# Tuning a minibinder against a bacterial DsrE family protein

A glutamate on a loop of the target, a bacterial DsrE family protein, stands out at this site: several side chains of a 66-residue helical minibinder gather around it. Nobody has made or assayed these binders, so all structures and binding effects are computed predictions.

Target: MKTVIVVFSDPQSGTQEALGRVVNALFLAYELKEKNRDFDLVFQGTGVRWPAELVKPEHPGHALYEAVLDHIVACGGCADVFGAGAGLAPTGIELVRDKTIPGTTGVLDLSRHLDAGHTLVTF

Starting binder: NRLRPKLEPVVWERHLEFAAKSLEKTGEPSHAFLDSLRRHYPDLDDATIRREAIAILREYLAEKAQ

In silico complex, binder last:
Amino acid sequence: MKTVIVVFSDPQSGTQEALGRVVNALFLAYELKEKNRDFDLVFQGTGVRWPAELVKPEHPGHALYEAVLDHIVACGGCADVFGAGAGLAPTGIELVRDKTIPGTTGVLDLSRHLDAGHTLVTF
Amino acid sequence: NRLRPKLEPVVWERHLEFAAKSLEKTGEPSHAFLDSLRRHYPDLDDATIRREAIAILREYLAEKAQ
């Protein structure tokens, strides 16, 4: 059974809700990693902006982010649309573009997870 | 002769670092490394992906030891 944690929330909203969402997504990812479970942590939509903030050592989610970094991917087309490419480039996070959509550079296809019976949890 | 998906060098190095640590610690490549190879080589079966992943990581570890 594979769990896919998807973060859509936007750090640029500047709200405690956005912060709370990403921190709890990271906490869930950490719990799954401690249990040696199969999972991905996916940054998609405006959520692709989070890694540029999370790499900062002073960010409250930084330690959790570092602990689960080996499970992180991000949507490449979303990074292009939301201008997050420069922030993601130094992170080493793989940009996924497995769905061809005309007018985009390719996006992460969440429907493949549904087809595979994976559990999606969104933040 | 080794699989090398079309990935930026920093992304590839990160995969190698994490997956090599996983191989040394548990005897298995990380799930994330195997998933990345499957995305880039969808026609290869799981046994081939795993075998090639281990070969890549052993070569990486041997190079790092020098």
């Amino acid at each position: 059974m594979k769990t896919v944690i998807v973060v859509f929330s936007d750090p640029q909203s500047g709200t405690q809700e956005a912060l709370g969402r990403v921190v709890n997504a990271l906490f869930l990812a950490y719990e799954l990693k401690e249990k040696n479970r199969d999972f991905d942590l996916v940054f998609q939509g405006t959520g692709v902006r989070w890694p540029a903030e999370l790499v900062k050592p002073e960010h409250p989610g930084h330690a959790l982010y570092e602990a689960v970094l080996d499970h992180i991917v991000a949507c490449g087309g979303c990074a292009d649309v939301f201008g997050a490419g420069a922030g993601l480039a130094p992170t080493g996070i793989e940009l996924v573009r497995d769905k061809t959509i005309p007018g985009t550079t390719g996006v992460l296809d969440l429907s493949r997870h549904l087809d595979a019976g994976h559990t999606l949890v969104t933040f | 002769n080794r699989l090398r998906p079309k990935l930026e060098p920093v992304v590839w190095e990160r995969h190698l670092e994490f997956a090599a640590k996983s191989l040394e610690k548990t005897g298995e490549p990380s799930h994330a490394f195997l998933d990345s190879l499957r995305r880039h080589y969808p026609d290869l079966d799981d046994a081939t992906i795993r075998r090639e992943a281990i070969a890549i990581l052993r070569e990486y570890l041997a190079e790092k030891a020098q």

That glutamate is the target's E94. The binder's H15, S36 and H40 hydrogen-bond to it, R39 forms a salt bridge with it, and L7 and V11 pack against it. Each mutant is built from, and compared with, the baseline: the best design so far. Mutations are always in the binder.

## 1. R39→N

Scoring of R39→N places it far below the baseline in predicted binding. On helix 2, arginine pairs with the target's E94 and packs against its V96. Asparagine is short and neutral, probably unable to do either job, and the mutant has no reliable pose.

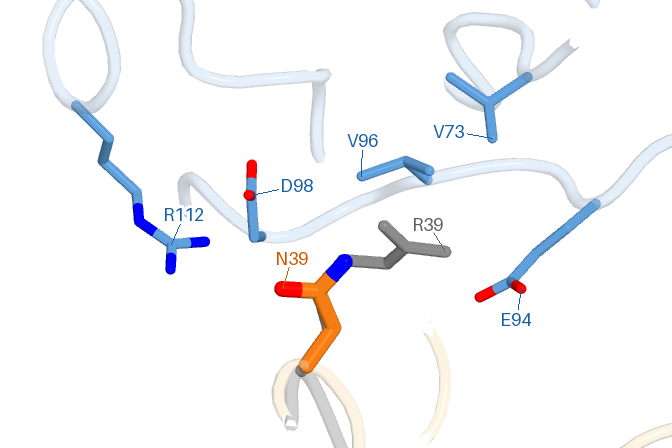
R39→N laid onto the baseline pose near target E94, V96 and D98, with the old side chain gray, the new one orange and target residues blue. Only one of the repeated predictions is pictured each time, with dashes for its possible hydrogen bonds; the text counts only contacts that most of the models share.

## 2. S36→F

Relative to the baseline, S36→F is predicted to make a poorer binder. Phenylalanine replaces a helix 2 hydroxyl bonded to the target's E94 with a bulky ring that cannot donate that hydrogen bond. No dependable placement emerges.

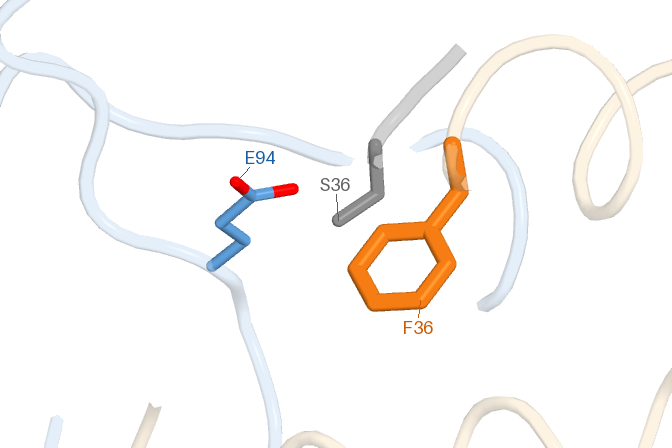
S36→F beside target E94.

## 3. L57→A

The computed outcome of L57→A is positive for binding, and it becomes the baseline. Neither residue at this helix 3 position makes steady contact with the target, and the binder's H40 loses its hydrogen bond to E94. The contacts do not explain the gain.

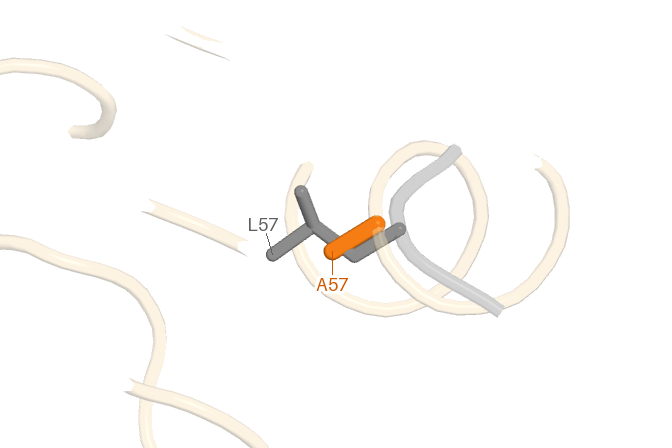
L57→A, with no target residue near enough to draw.

## 4. F18→V + R39→Y

Modelled against the target, F18→V + R39→Y falls far below the baseline. F18, on helix 1, packs against the target's L69 and D70. Valine offers less surface, while tyrosine removes the charge facing E94. The pose is uncertain, and the two effects cannot be separated.

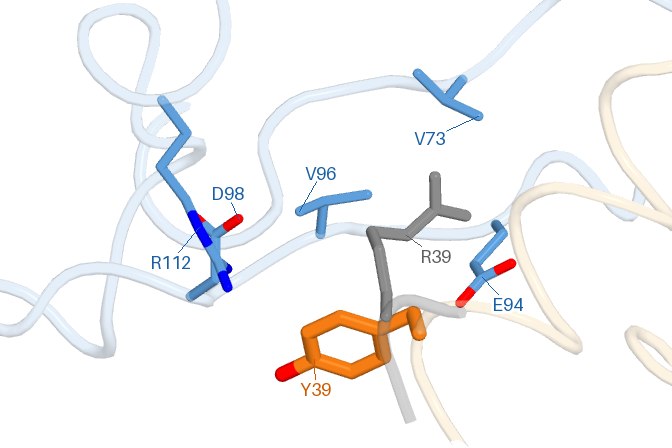
R39→Y near target E94, V96 and D98.

## 5. H15→R + R39→M

H15→R + R39→M is expected to make a much poorer binder. It replaces two partners of the target's E94, on helices 1 and 2, and yields no trustworthy pose. Methionine has length but no charge, and a new arginine at 15 apparently does not compensate.

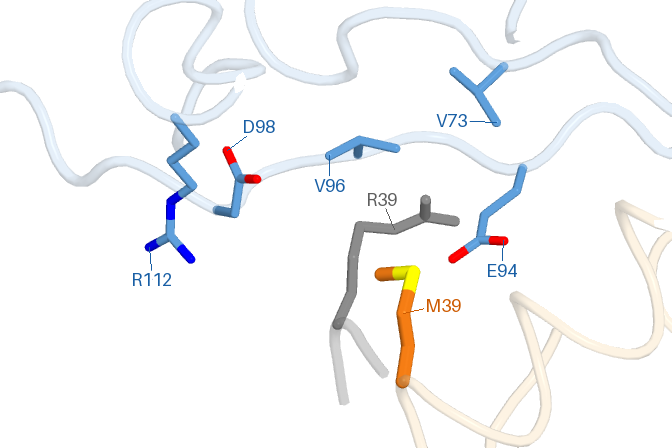
R39→M near target E94, V96 and D98.

## 6. F18→M + R39→Q

For F18→M + R39→Q, the computed outcome is strongly negative. Methionine is a more flexible partner for the target's L69, and glutamine cannot form a salt bridge with its E94. With no settled pose, the lost charge is a plausible cause, though not an isolated one.

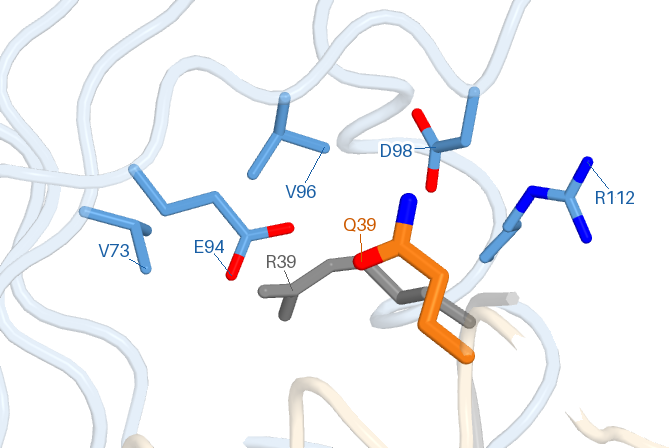
R39→Q near target E94, V96 and D98.

## 7. V11→F + H40→K

Scoring puts V11→F + H40→K far beneath the baseline in predicted binding. V11, on helix 1, lies against the target's G92, I93 and E94, while H40, on helix 2, now only grazes E94. A large ring might crowd that loop, but the pose is unreliable and either mutation could be responsible.

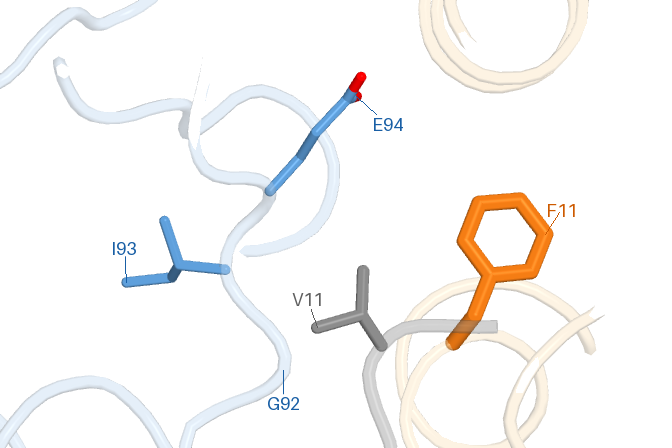
V11→F beside target G92, I93 and E94.

## 8. H31→I

Compared with the baseline, H31→I gives a poorer predicted binder. Both side chains pack against the target's D38 from helix 2, so the contacts reveal little. Isoleucine may be too greasy for this acidic patch.

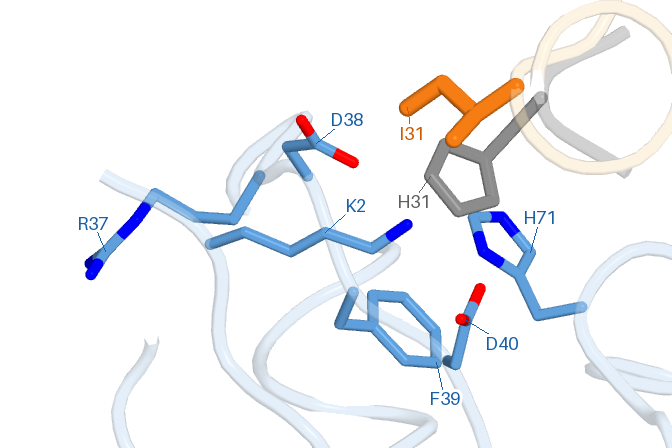
H31→I near target D38, F39, D40 and H71.

## 9. H31→W

The calculation for H31→W comes out negative for binding. Tryptophan also packs against the target's D38, but its larger, mostly nonpolar ring adds no new partner and may suit these polar surroundings less well than histidine.

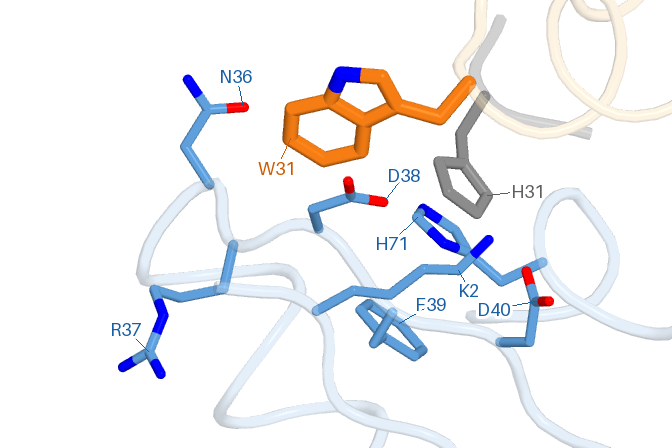
H31→W near target R37, D38, F39 and D40.

## 10. H31→S + H40→R

The model places H31→S + H40→R below the baseline. S31 trades packing on the target's D38 for hydrogen bonds to D40 and the F39 backbone, and R40 forms a salt bridge with E94. Meanwhile, the binder's V11 loses contact with I93. New polar bonds do not guarantee a gain, perhaps because they also cost bonds to water.

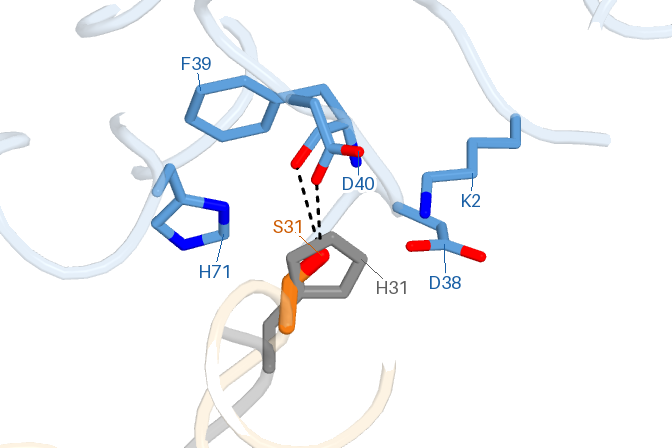
H31→S near target D38, F39 and D40.

## 11. S36→G

Relative to the baseline, S36→G is predicted to bind much more weakly. Glycine loses serine's hydrogen bond to the target's E94 and has no steady contact, although the binder's H40 regains its own bond to E94. Since both removing and enlarging this side chain hurt, the small hydroxyl probably matters. Glycine may also loosen the helix.

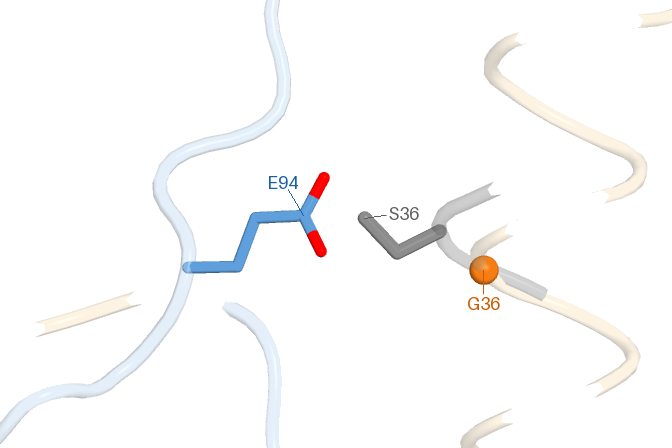
S36→G beside target E94.

## 12. F18→K

The computed effect of F18→K on binding is sharply negative. Lysine abandons the packing against the target's L69 and D70, and forms no steady salt bridge with that aspartate. The binder's A32 gains a backbone hydrogen bond to D70, but V11 loses I93. Position 18 seems to need a nonpolar side chain.

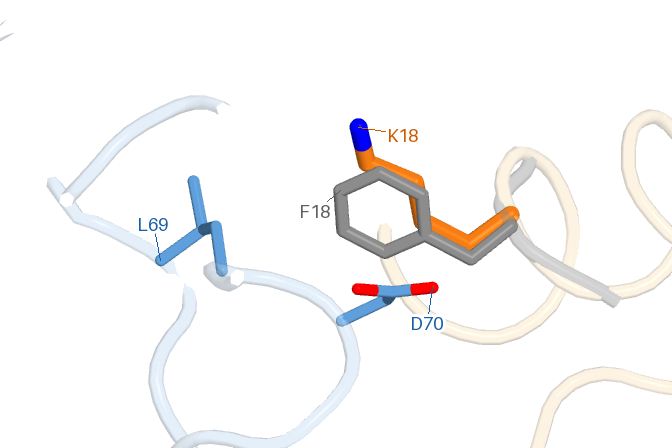
F18→K near target L69 and D70.

## 13. R39→T

In predicted binding, R39→T lands far below the baseline. Short, neutral threonine is an unlikely substitute against the target's E94 and V96, and no convincing pose is found. Every mutant lacking R39 fares this way, suggesting that its charge and reach anchor the interface.

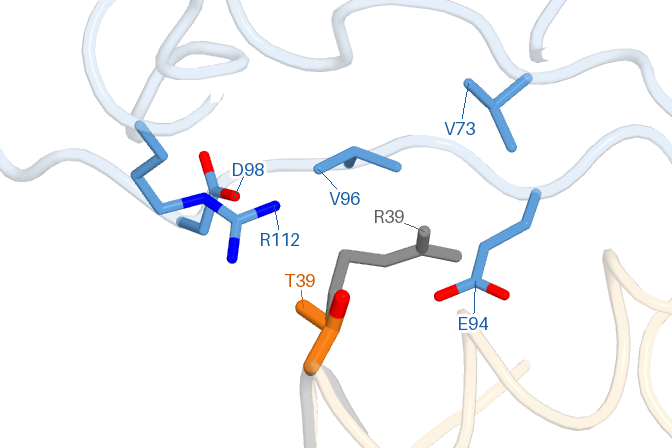
R39→T laid onto the baseline pose near target E94, V96 and D98.

## 14. V11→I + S36→R

V11→I + S36→R makes a far poorer binder in the model, and the pose shifts. R36 forms a salt bridge with the target's E94 and bonds to the G92 backbone, but I11 keeps only G92 of valine's partners. The binder's A32 gains packing on D70 and H71, and R39 on E94. However, L7 and H15 lose E94, and R39 loses V96. The extra bulk of either mutation may displace the original arrangement.

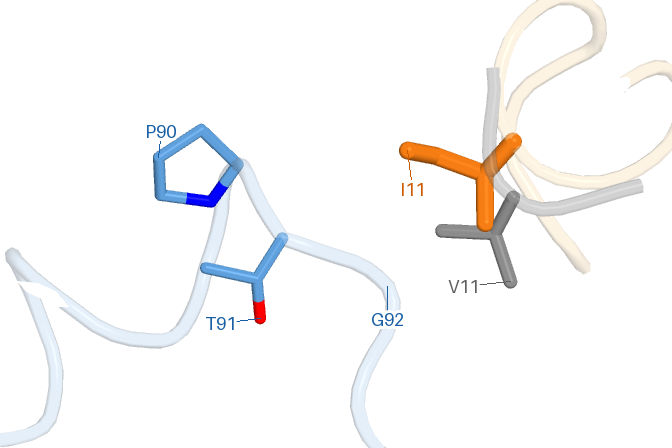
V11→I near target P90, T91 and G92, with the old binder laid onto the new pose.

## 15. F18→L

Computed against the baseline, F18→L is positive for binding and is carried forward alongside A57. Leucine keeps the packing against the target's L69 and D70, while the binder's A32 gains packing and a backbone hydrogen bond with D70. A smaller nonpolar side chain may let helix 2 settle closer. The K18 mutant also has that backbone bond, so keeping the packing at 18 appears to be the difference.

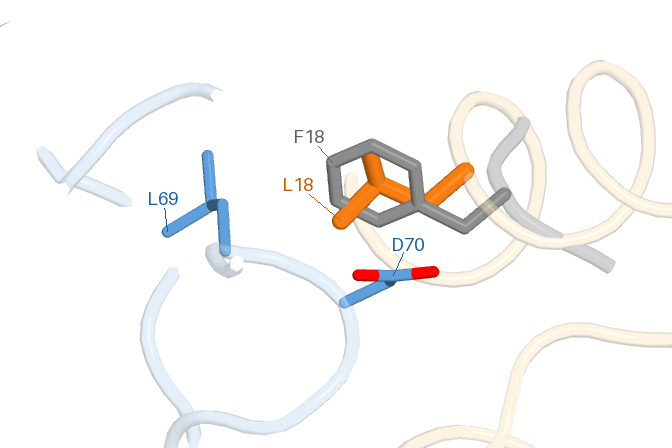
F18→L near target L69 and D70.

## 16. R14→Q + D35→E

Scoring of R14→Q + D35→E places it above the baseline in predicted binding, and both mutations are kept. On helix 1, R14 at this stage only packs against the target's G92. Glutamine packs against L69 and G92 and hydrogen-bonds to the T91 and G92 backbone, a natural role for an amide. On helix 2, E35 retains the salt bridge with the target's K2, while its nearby like charge changes from D40 to D38. Neither mutation can be credited alone.

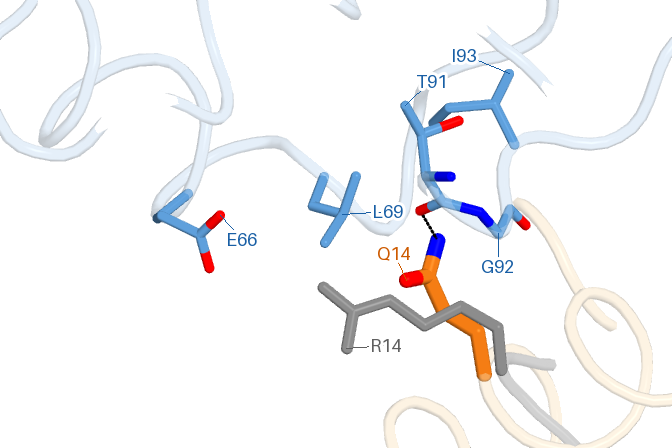
R14→Q near target L69, T91, G92 and I93.

## What the predictions favor

The best design carries R14→Q + F18→L + D35→E + L57→A. It is predicted to bind far better than the starting design, with a confidently modelled interface.

Final binder: NRLRPKLEPVVWEQHLELAAKSLEKTGEPSHAFLESLRRHYPDLDDATIRREAIAIAREYLAEKAQ

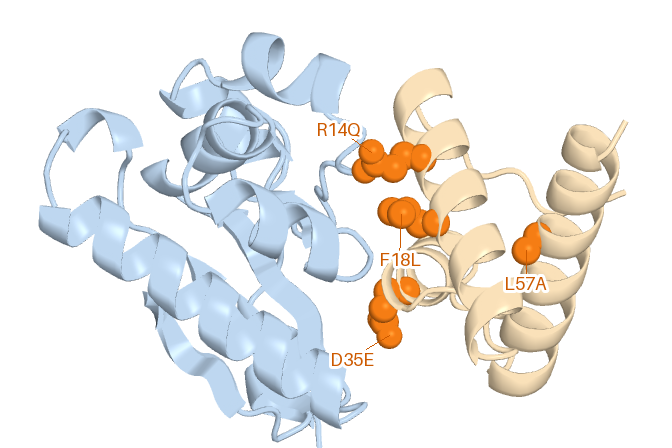
The final complex, with the target pale blue, the binder pale orange and the mutated side chains as orange spheres.

The predictions favor surrounding the target's E94 with a long, positive arginine at binder position 39, a small hydroxyl at 36 and histidine at 15. L7 and a compact V11 supply packing along the same loop, though positions 11 and 15 are changed only in double mutants and position 7 is untested.

Against the target's L69 and D70, they favor a medium-sized nonpolar leucine at 18, with A32 meeting the D70 backbone. Histidine is preferred at 31, where it finally bonds to the target's D40 and F39 backbone and packs against F39 and H71. Q14, facing the target's backbone, and E35, facing its K2, are supported as a pair. Alanine at 57 helps for reasons the interface does not show.

Avoid short or neutral residues at 39, glycine or bulk at 36, lysine at 18, and large hydrophobes at 31. Be wary of additional positive charges around E94: every mutant that adds one, always with a second mutation, is predicted to bind less well.